Student: The target is the Peptidase M15A C-terminal domain-containing protein from Cyanobacteriota: MTGEKIGKYLTLEEFCTCTQTYQTYKDQINPFPANPQETIPAILALIEAIVDPVIEEFGRDRFRLTYGFCSKDLKRYLEKKDPVTGQKNGRVAPELDQHLAHEVNPKGHYYCNRLGASCDFLILDLSSADLVEWILTHQLPFDSLYFYGENRPIHISYGPQQKRDIWTFTRGRQPTKKGIETWVELAKLIQ

The starting minibinder is: GRPATPEEEDEELMREAHDLQSMVLSIEEENPDASEEELVEKIEEAREEIFAEYDEEYNRLFR

Computed backbone of the complex, before any changes:
Amino acid sequence: MTGEKIGKYLTLEEFCTCTQTYQTYKDQINPFPANPQETIPAILALIEAIVDPVIEEFGRDRFRLTYGFCSKDLKRYLEKKDPVTGQKNGRVAPELDQHLAHEVNPKGHYYCNRLGASCDFLILDLSSADLVEWILTHQLPFDSLYFYGENRPIHISYGPQQKRDIWTFTRGRQPTKKGIETWVELAKLIQ
Amino acid sequence: GRPATPEEEDEELMREAHDLQSMVLSIEEENPDASEEELVEKIEEAREEIFAEYDEEYNRLFR
């Protein structure tokens, strides 16, 4: 399991264990899917459609996965507070999350009804705006793409709906509508 | 407060990013018949609240 490749470049372990919170508390967290029959094929599809092409273009040494699969066990741990500072142990763990879309919550619902899988990554020495332009000009398939700024990782997903939704969330800029229209126009120019 | 470390800055940005993703997913699920224009409008209104909340928390902790 730990050495098993998922796609051409990454192992399943790498995709599930890339967060700082997991590395800090790894002896206490099971990072792997509870529903592997659905989740692993969805991750593989994302990897083959998006991640492997990106790595082939920019190089394995420049590729930095910052978030991949978030297990239910990891999610539960992220909600705990640090007993010394009173602050939460890591990021807020939102209920809906495409990073574990095929996993099932205690109420029996998927964590994201769009299904599929998602990840966050950046490329060293490449702005994330240039990364997005490359993805669009090379017509990589995706379901959603979130841009947070030139120096931050992007979030990108792959799944059955393939809506090609693009959202921008930069501070001090106009809301996502204006950013979406700009990248949509760029995507049309590359046909 | 005290100055944030680089790791604390990264963690705050990741929290904000995932809250934004969850907000988008929630709005889409709550409005299955909405047009793209309607979804953008709702998301624009909601994101200002998220940014304001994170700016308040960050200033308390690190400024």

Where do they meet?

Tutor: The binder has 63 residues, so any higher number belongs to the target. Its two helices cover an aromatic patch of Tyr146, Tyr148, Trp167 and Phe169, flanked by loops carrying Asp97, Arg152 and Arg171. Every structure and binding verdict here comes from computation, not experiment. Each variant is compared with the reference, the best design so far.

Student: Arg47, in the second helix, lies against Phe169 and Pro175 and hydrogen-bonds to the Arg173 backbone. Could R47Q weaken the interaction?

Tutor: Unlikely; it is predicted to strengthen it greatly, and this becomes the reference. Gln47 keeps those contacts, and Glu44 gains a hydrogen bond to Gln174. Perhaps a neutral side chain better suits this arginine-bearing loop.

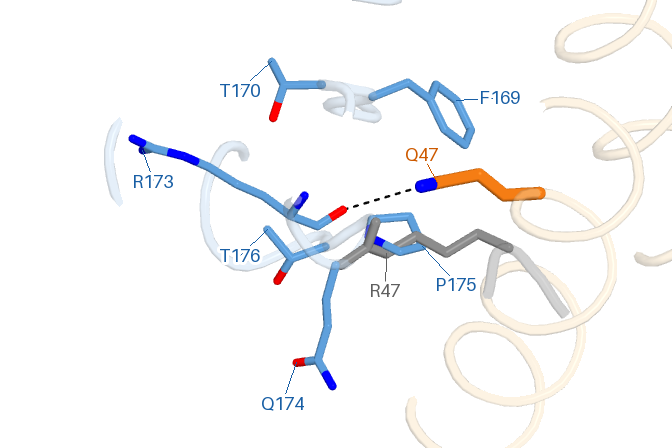
R47Q near Phe169, Arg173 and Pro175, with the old side chain gray, the new one orange and target residues blue. Dashes in these pictures mark polar contacts in a single prediction; only those that persist from model to model count as bonds in the text.

Student: Val24 touches Tyr146, Trp167 and Phe169, Val40 touches Trp167, and Gln47 holds that loop. What would you expect from V24F, V40L and Q47L?

Tutor: Expect much weaker binding, probably. No reliable bound arrangement emerges. Larger side chains may crowd the aromatic patch, and leucine cannot make glutamine's hydrogen bond, but the effects cannot be separated.

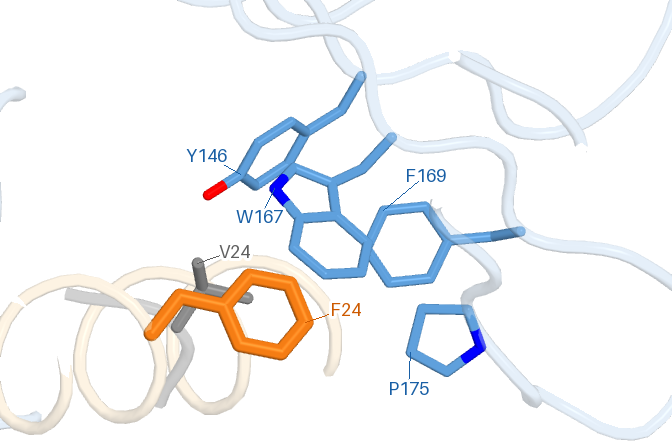
V24F beside Tyr146, Trp167 and Phe169.

Student: With Q47H alone, replacing the glutamine by Phe169, Pro175 and Arg173, would the binder lose grip?

Tutor: Yes, its predicted grip loosens greatly. His47 still packs, but the Arg173 hydrogen bond goes, as does one from the Leu13 backbone to Arg152. The stiffer ring probably cannot place a donor where glutamine does.

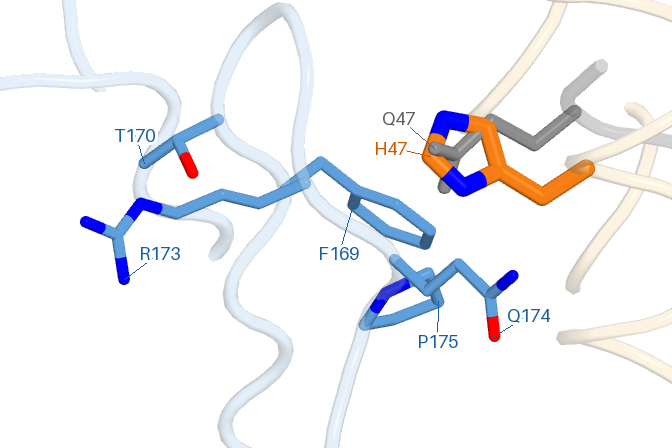
Q47H near Phe169, Arg173 and Pro175.

Student: Glu12 has no lasting target contact. Would E12Q compromise the hold?

Tutor: Unlikely; the modelled hold stays about the same, so the reference stands. Gln12 makes no lasting contact either. Asp19 now touches Arg91 and the Glu44 bond to Gln174 disappears, suggesting that bond is dispensable.

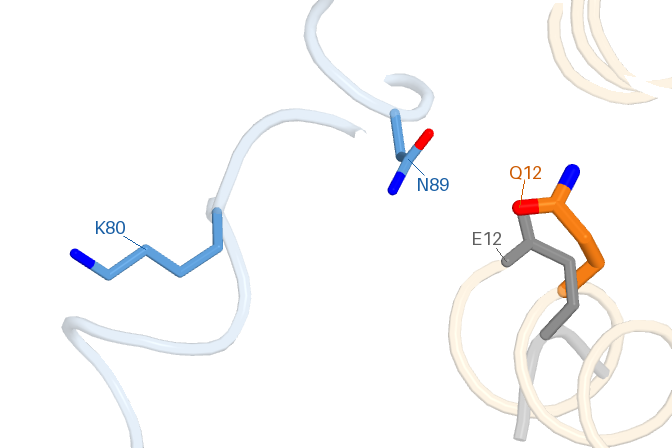
E12Q with Lys80 and Asn89.

Student: Arg15 touches Lys80, Phe51 touches Arg171, and Glu53 touches Asn89. Do R15E, F51M and E53K reduce the hold?

Tutor: Yes, the predicted hold is reduced. Glu15 meets Gly90 and hydrogen-bonds to the Arg91 backbone, Met51 touches Phe169 and Arg171, and Lys53 loses contact. Losing an aromatic ring or putting lysine near a basic loop might outweigh the gains.

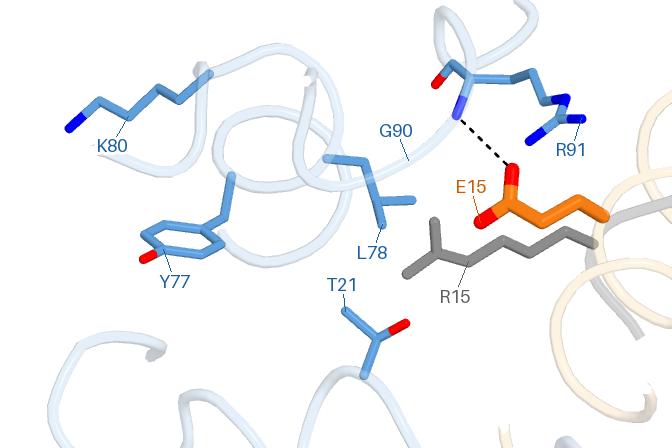
R15E near Lys80, Gly90 and Arg91.

Student: Ser22 touches Pro94 and hydrogen-bonds to the Leu96 backbone, while Val24 and Gln47 flank Phe169. Describe how the variant with S22E, V24L and Q47A binds.

Tutor: Far more weakly than the reference, by prediction. The binder shifts, and Glu22 bonds to the Glu95 backbone instead. Leu24 and Ala47 both lose Phe169, and Ala47 loses the Arg173 bond. Uncovering Phe169 plausibly contributes.

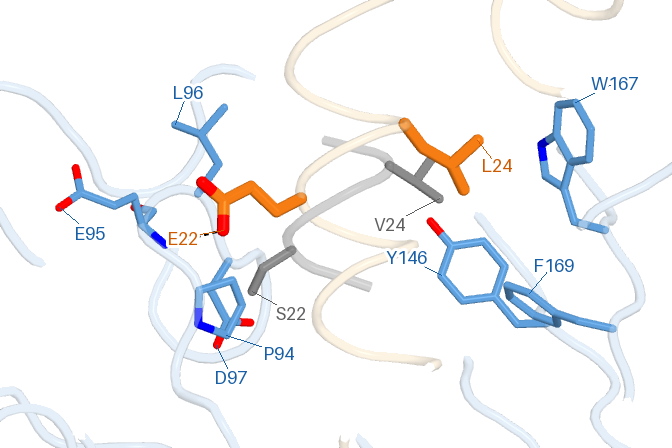
S22E and V24L with Pro94, Glu95, Leu96, Tyr146, Trp167 and Phe169.

Student: Gln21 hydrogen-bonds to His99, Tyr148 and His155, and rests against Tyr146 and His155. Could Q21T weaken the interaction?

Tutor: Yes, it likely weakens it greatly. Thr21 keeps the packing but none of those hydrogen bonds. It is probably too short to reach the partners in this polar pocket.

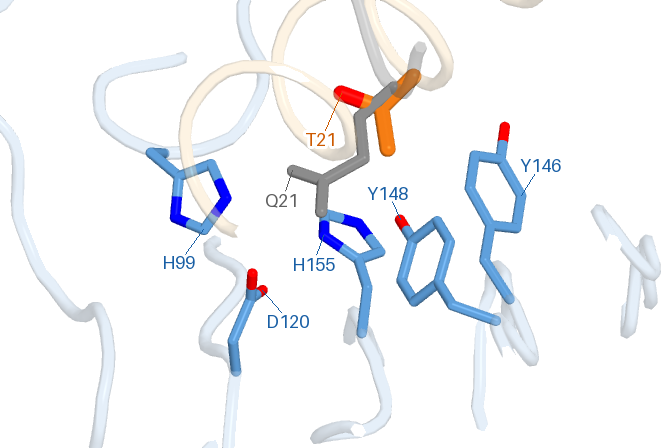
Q21T among His99, Tyr146, Tyr148 and His155.

Student: Leu13 touches Arg152 and bonds to it through its backbone, Gln21 fills that pocket, and Glu36 touches Lys177. What would you expect from L13I, Q21D and E36L?

Tutor: Expect much weaker binding, likely. Ile13 and Leu36 keep their packing, but the backbone bond to Arg152 goes, as does Gln47's to Arg173. Asp21 retains only the His155 hydrogen bond and sits near Asp120, so charge repulsion is one suspect.

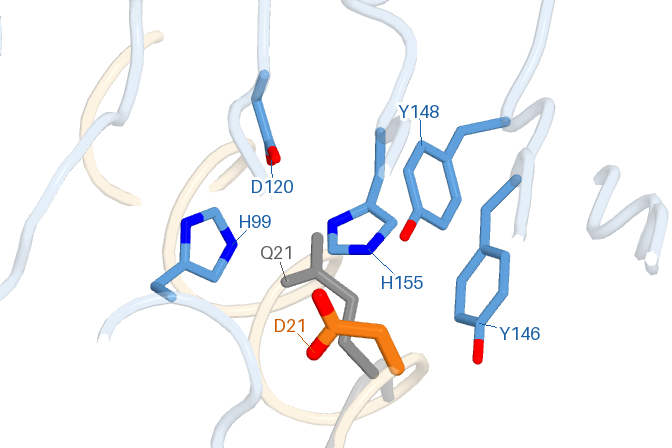
Q21D near His99, Asp120, Tyr148 and His155.

Student: Asp19 only grazes Pro94, Val24 sits on the aromatic patch, and Gln47 contacts Phe169, Pro175 and Arg173. With D19Y, V24F and Q47M, would the binder lose grip?

Tutor: Yes, its computed grip loosens greatly. Tyr19 spreads along Arg91 to Pro94, but the binder moves. Phe24 loses Trp167, Met47 keeps only Pro175, and Glu16 swaps its salt bridge from Arg171 to Arg91. New contacts at the edge apparently cannot make up for a disturbed center.

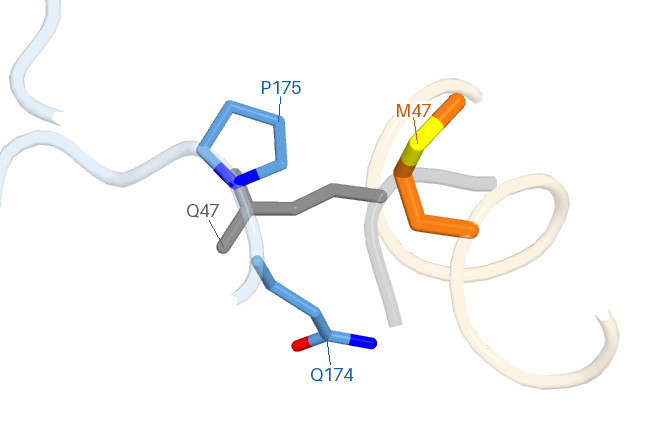
Q47M near Gln174 and Pro175, with the old binder laid onto the new pose.

Student: Glu11 hydrogen-bonds to the target's Gln20 and Thr21, Leu13 touches Arg152, and the binder's Gln21 bonds to His99, Tyr148 and His155. Would E11A, L13F and Q21H compromise the hold?

Tutor: Unlikely; the hold would probably tighten, and this becomes the reference. Ala11 gives up its contacts, but Phe13 lies against Tyr148, Arg152 and Pro153, and Asp10 gains a salt bridge to Arg152. His21 hydrogen-bonds to Asp97, Tyr146 and the Gln98 backbone. Either ring could be helping, one by broader packing and the other by new polar partners.

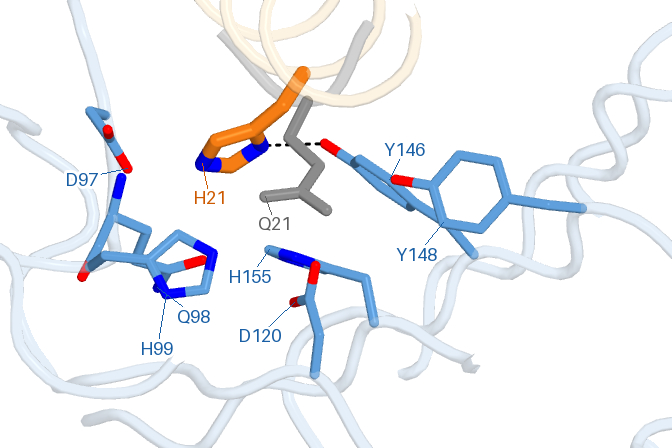
Q21H among Asp97, Gln98, Tyr146 and His155.

Student: His18 now just brushes Tyr67, Lys75 and Asp97. Does H18R reduce the hold?

Tutor: No, the predicted hold is essentially unaffected, and the mutation is not kept. Arg18 reaches Leu78, seemingly exchanging one marginal contact for another.

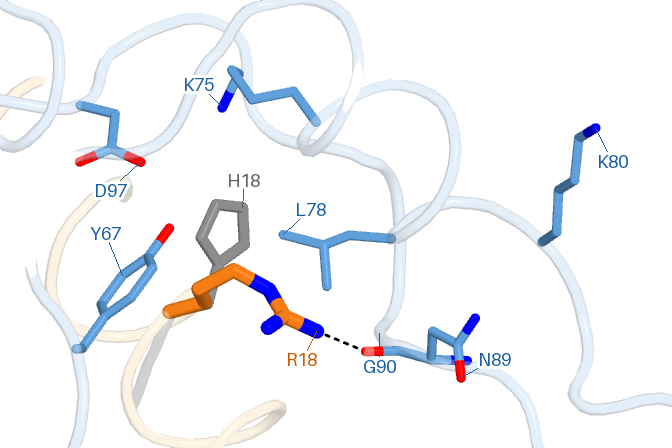
H18R near Tyr67, Lys75, Leu78 and Asp97.

Student: Ala17 rests against Tyr148. Describe how the A17N variant binds.

Tutor: It is predicted to bind far more weakly than the reference. Asn17 still touches Tyr148, but Ser22 loses its bond to the Leu96 backbone. A larger, polar side chain probably fits this close approach poorly and nudges the helix.

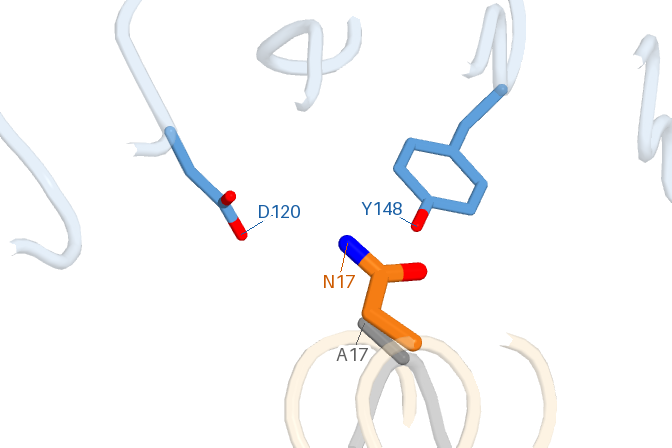
A17N with Asp120 and Tyr148.

Student: Leu20 bridges Tyr148 and Phe169. Could L20V weaken the interaction?

Tutor: Yes, it likely weakens it greatly. Val20 reaches only Phe169, and Phe51 loses Thr170, though His18 gains a bond to Lys75. Valine seems too short to span both rings.

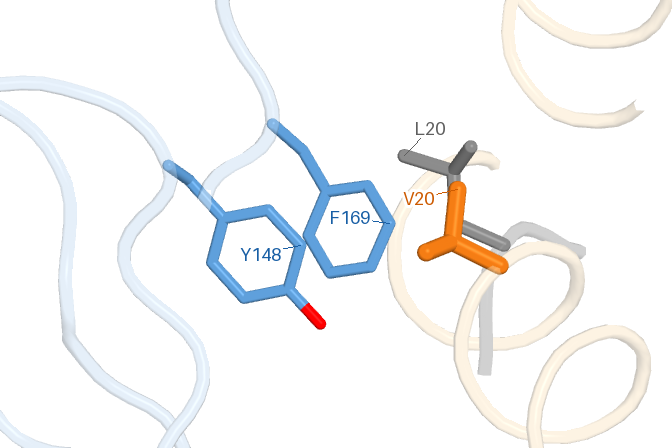
L20V beside Tyr148 and Phe169.

Student: His21 bonds to Asp97, Gln98 and Tyr146 and touches His155. What would you expect from H21I?

Tutor: Expect much weaker binding, probably; the complex cannot be modelled with confidence. Isoleucine's side chain makes no hydrogen bonds, so it presumably leaves the pocket's polar groups unsatisfied.

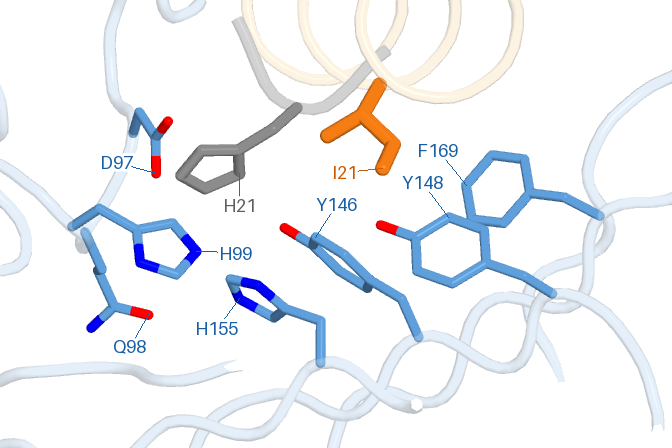
H21I with Asp97, Gln98, Tyr146 and His155.

Student: Met14 touches Tyr67, Arg15 now touches Lys88, and His18 skims Tyr67, Lys75 and Asp97. With M14N, R15Q and H18R, would the binder lose grip?

Tutor: No, its predicted grip stays about the same, and the reference stands. Asn14 loses contact, Gln15 meets Arg91, and Arg18 touches Leu78 and hydrogen-bonds to Tyr67. The Asp10 salt bridge goes. These changes may cancel, or simply matter little.

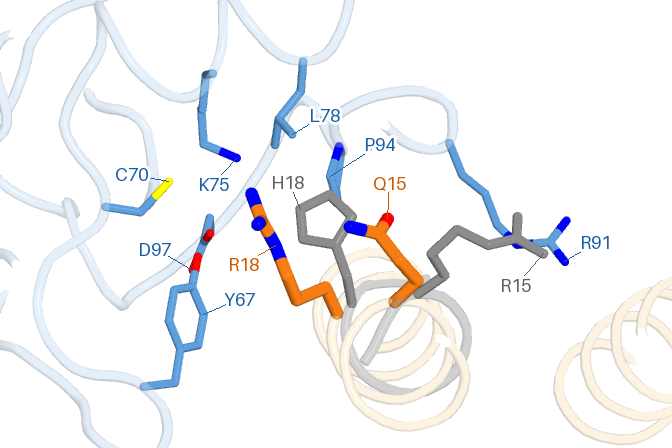
H18R and R15Q near Tyr67, Leu78 and Arg91.

Student: Phe13 covers Tyr148, Arg152 and Pro153, Ser26 grazes Ala93 and Leu96, and Ile50 has no lasting contact. Would F13L, S26Q and I50V compromise the hold?

Tutor: Yes, likely compromising it. Leu13 keeps only Arg152, regaining the backbone bond, Gln26 touches Leu96, and Val50 stays clear. Glu16 replaces Asp10 as Arg152's salt-bridge partner, while Gln47 loses Phe169 and Phe51 loses Thr170. This fits a useful role for Phe13 without isolating it.

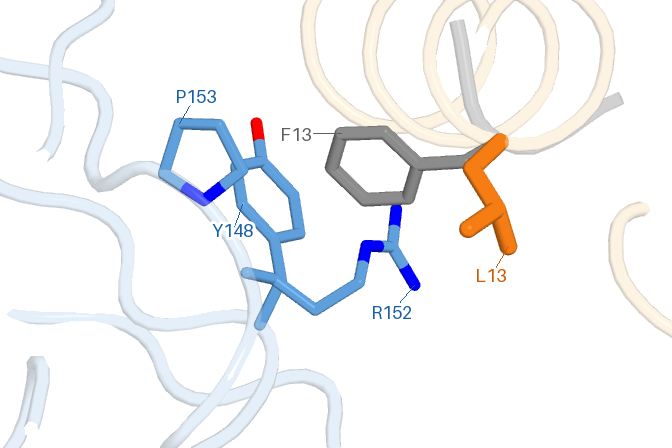
F13L beside Tyr148, Arg152 and Pro153.

Student: Glu8 touches Val84, His18 has only those glancing contacts, and Glu49 has no steady partner. Do E8Q, H18S and E49T reduce the hold?

Tutor: No, the computed hold is about the same, and none is kept. Gln8 grazes Val84, while Ser18 and Thr49 make no lasting contact. These positions appear peripheral.

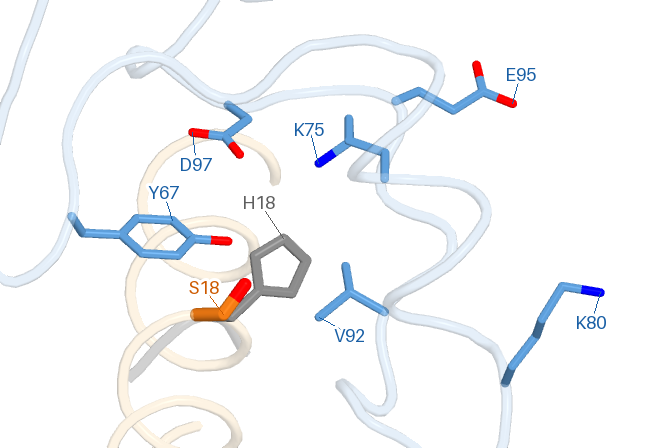
H18S with Tyr67, Lys75 and Asp97.

Student: Which design comes out best overall?

Tutor: The one carrying R47Q, E11A, L13F and Q21H, with a confidently modelled interface and far better predicted binding than the start: GRPATPEEEDAEFMREAHDLHSMVLSIEEENPDASEEELVEKIEEAQEEIFAEYDEEYNRLFR

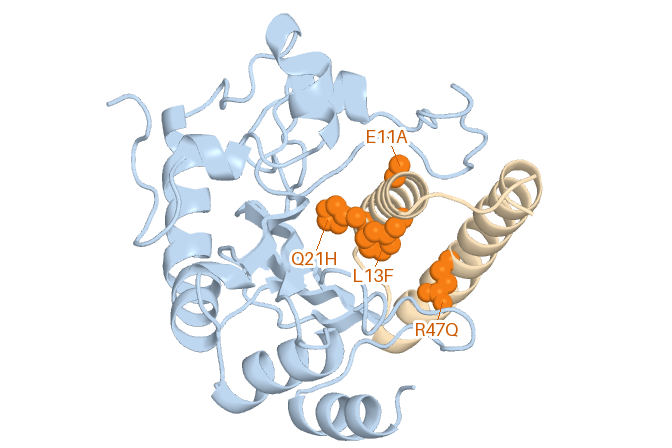
The final complex, with the target pale blue, the binder pale orange and the changed side chains as orange spheres.

Student: So what does this target want from a binder?

Tutor: The predictions favor close-fitting nonpolar side chains over the aromatic patch: small Ala17 against Tyr148, Leu20 spanning Tyr148 and Phe169, and probably Phe13 reaching Pro153. Val24 is worth keeping too, though larger replacements appear only alongside other mutations.

Position 21 seems to need a polar side chain long enough to make several hydrogen bonds, such as histidine or glutamine. At 47, glutamine is favored over arginine and histidine, although its Arg173 bond is absent from the final model and cannot be the whole explanation.

Around these, Leu25, Val40, Ile43 and Phe51 add packing, and acidic residues pair with target arginines, such as Glu16 and Asp55 with Arg171, though none is tested alone. Positions 12 and 18 look tolerant, as do 8, 14 and 49 in combination.

The predictions argue against enlarging Ala17, shortening Leu20, or putting a short, nonpolar or acidic side chain at 21, and against trading contacts on the aromatic patch for new ones at the rim.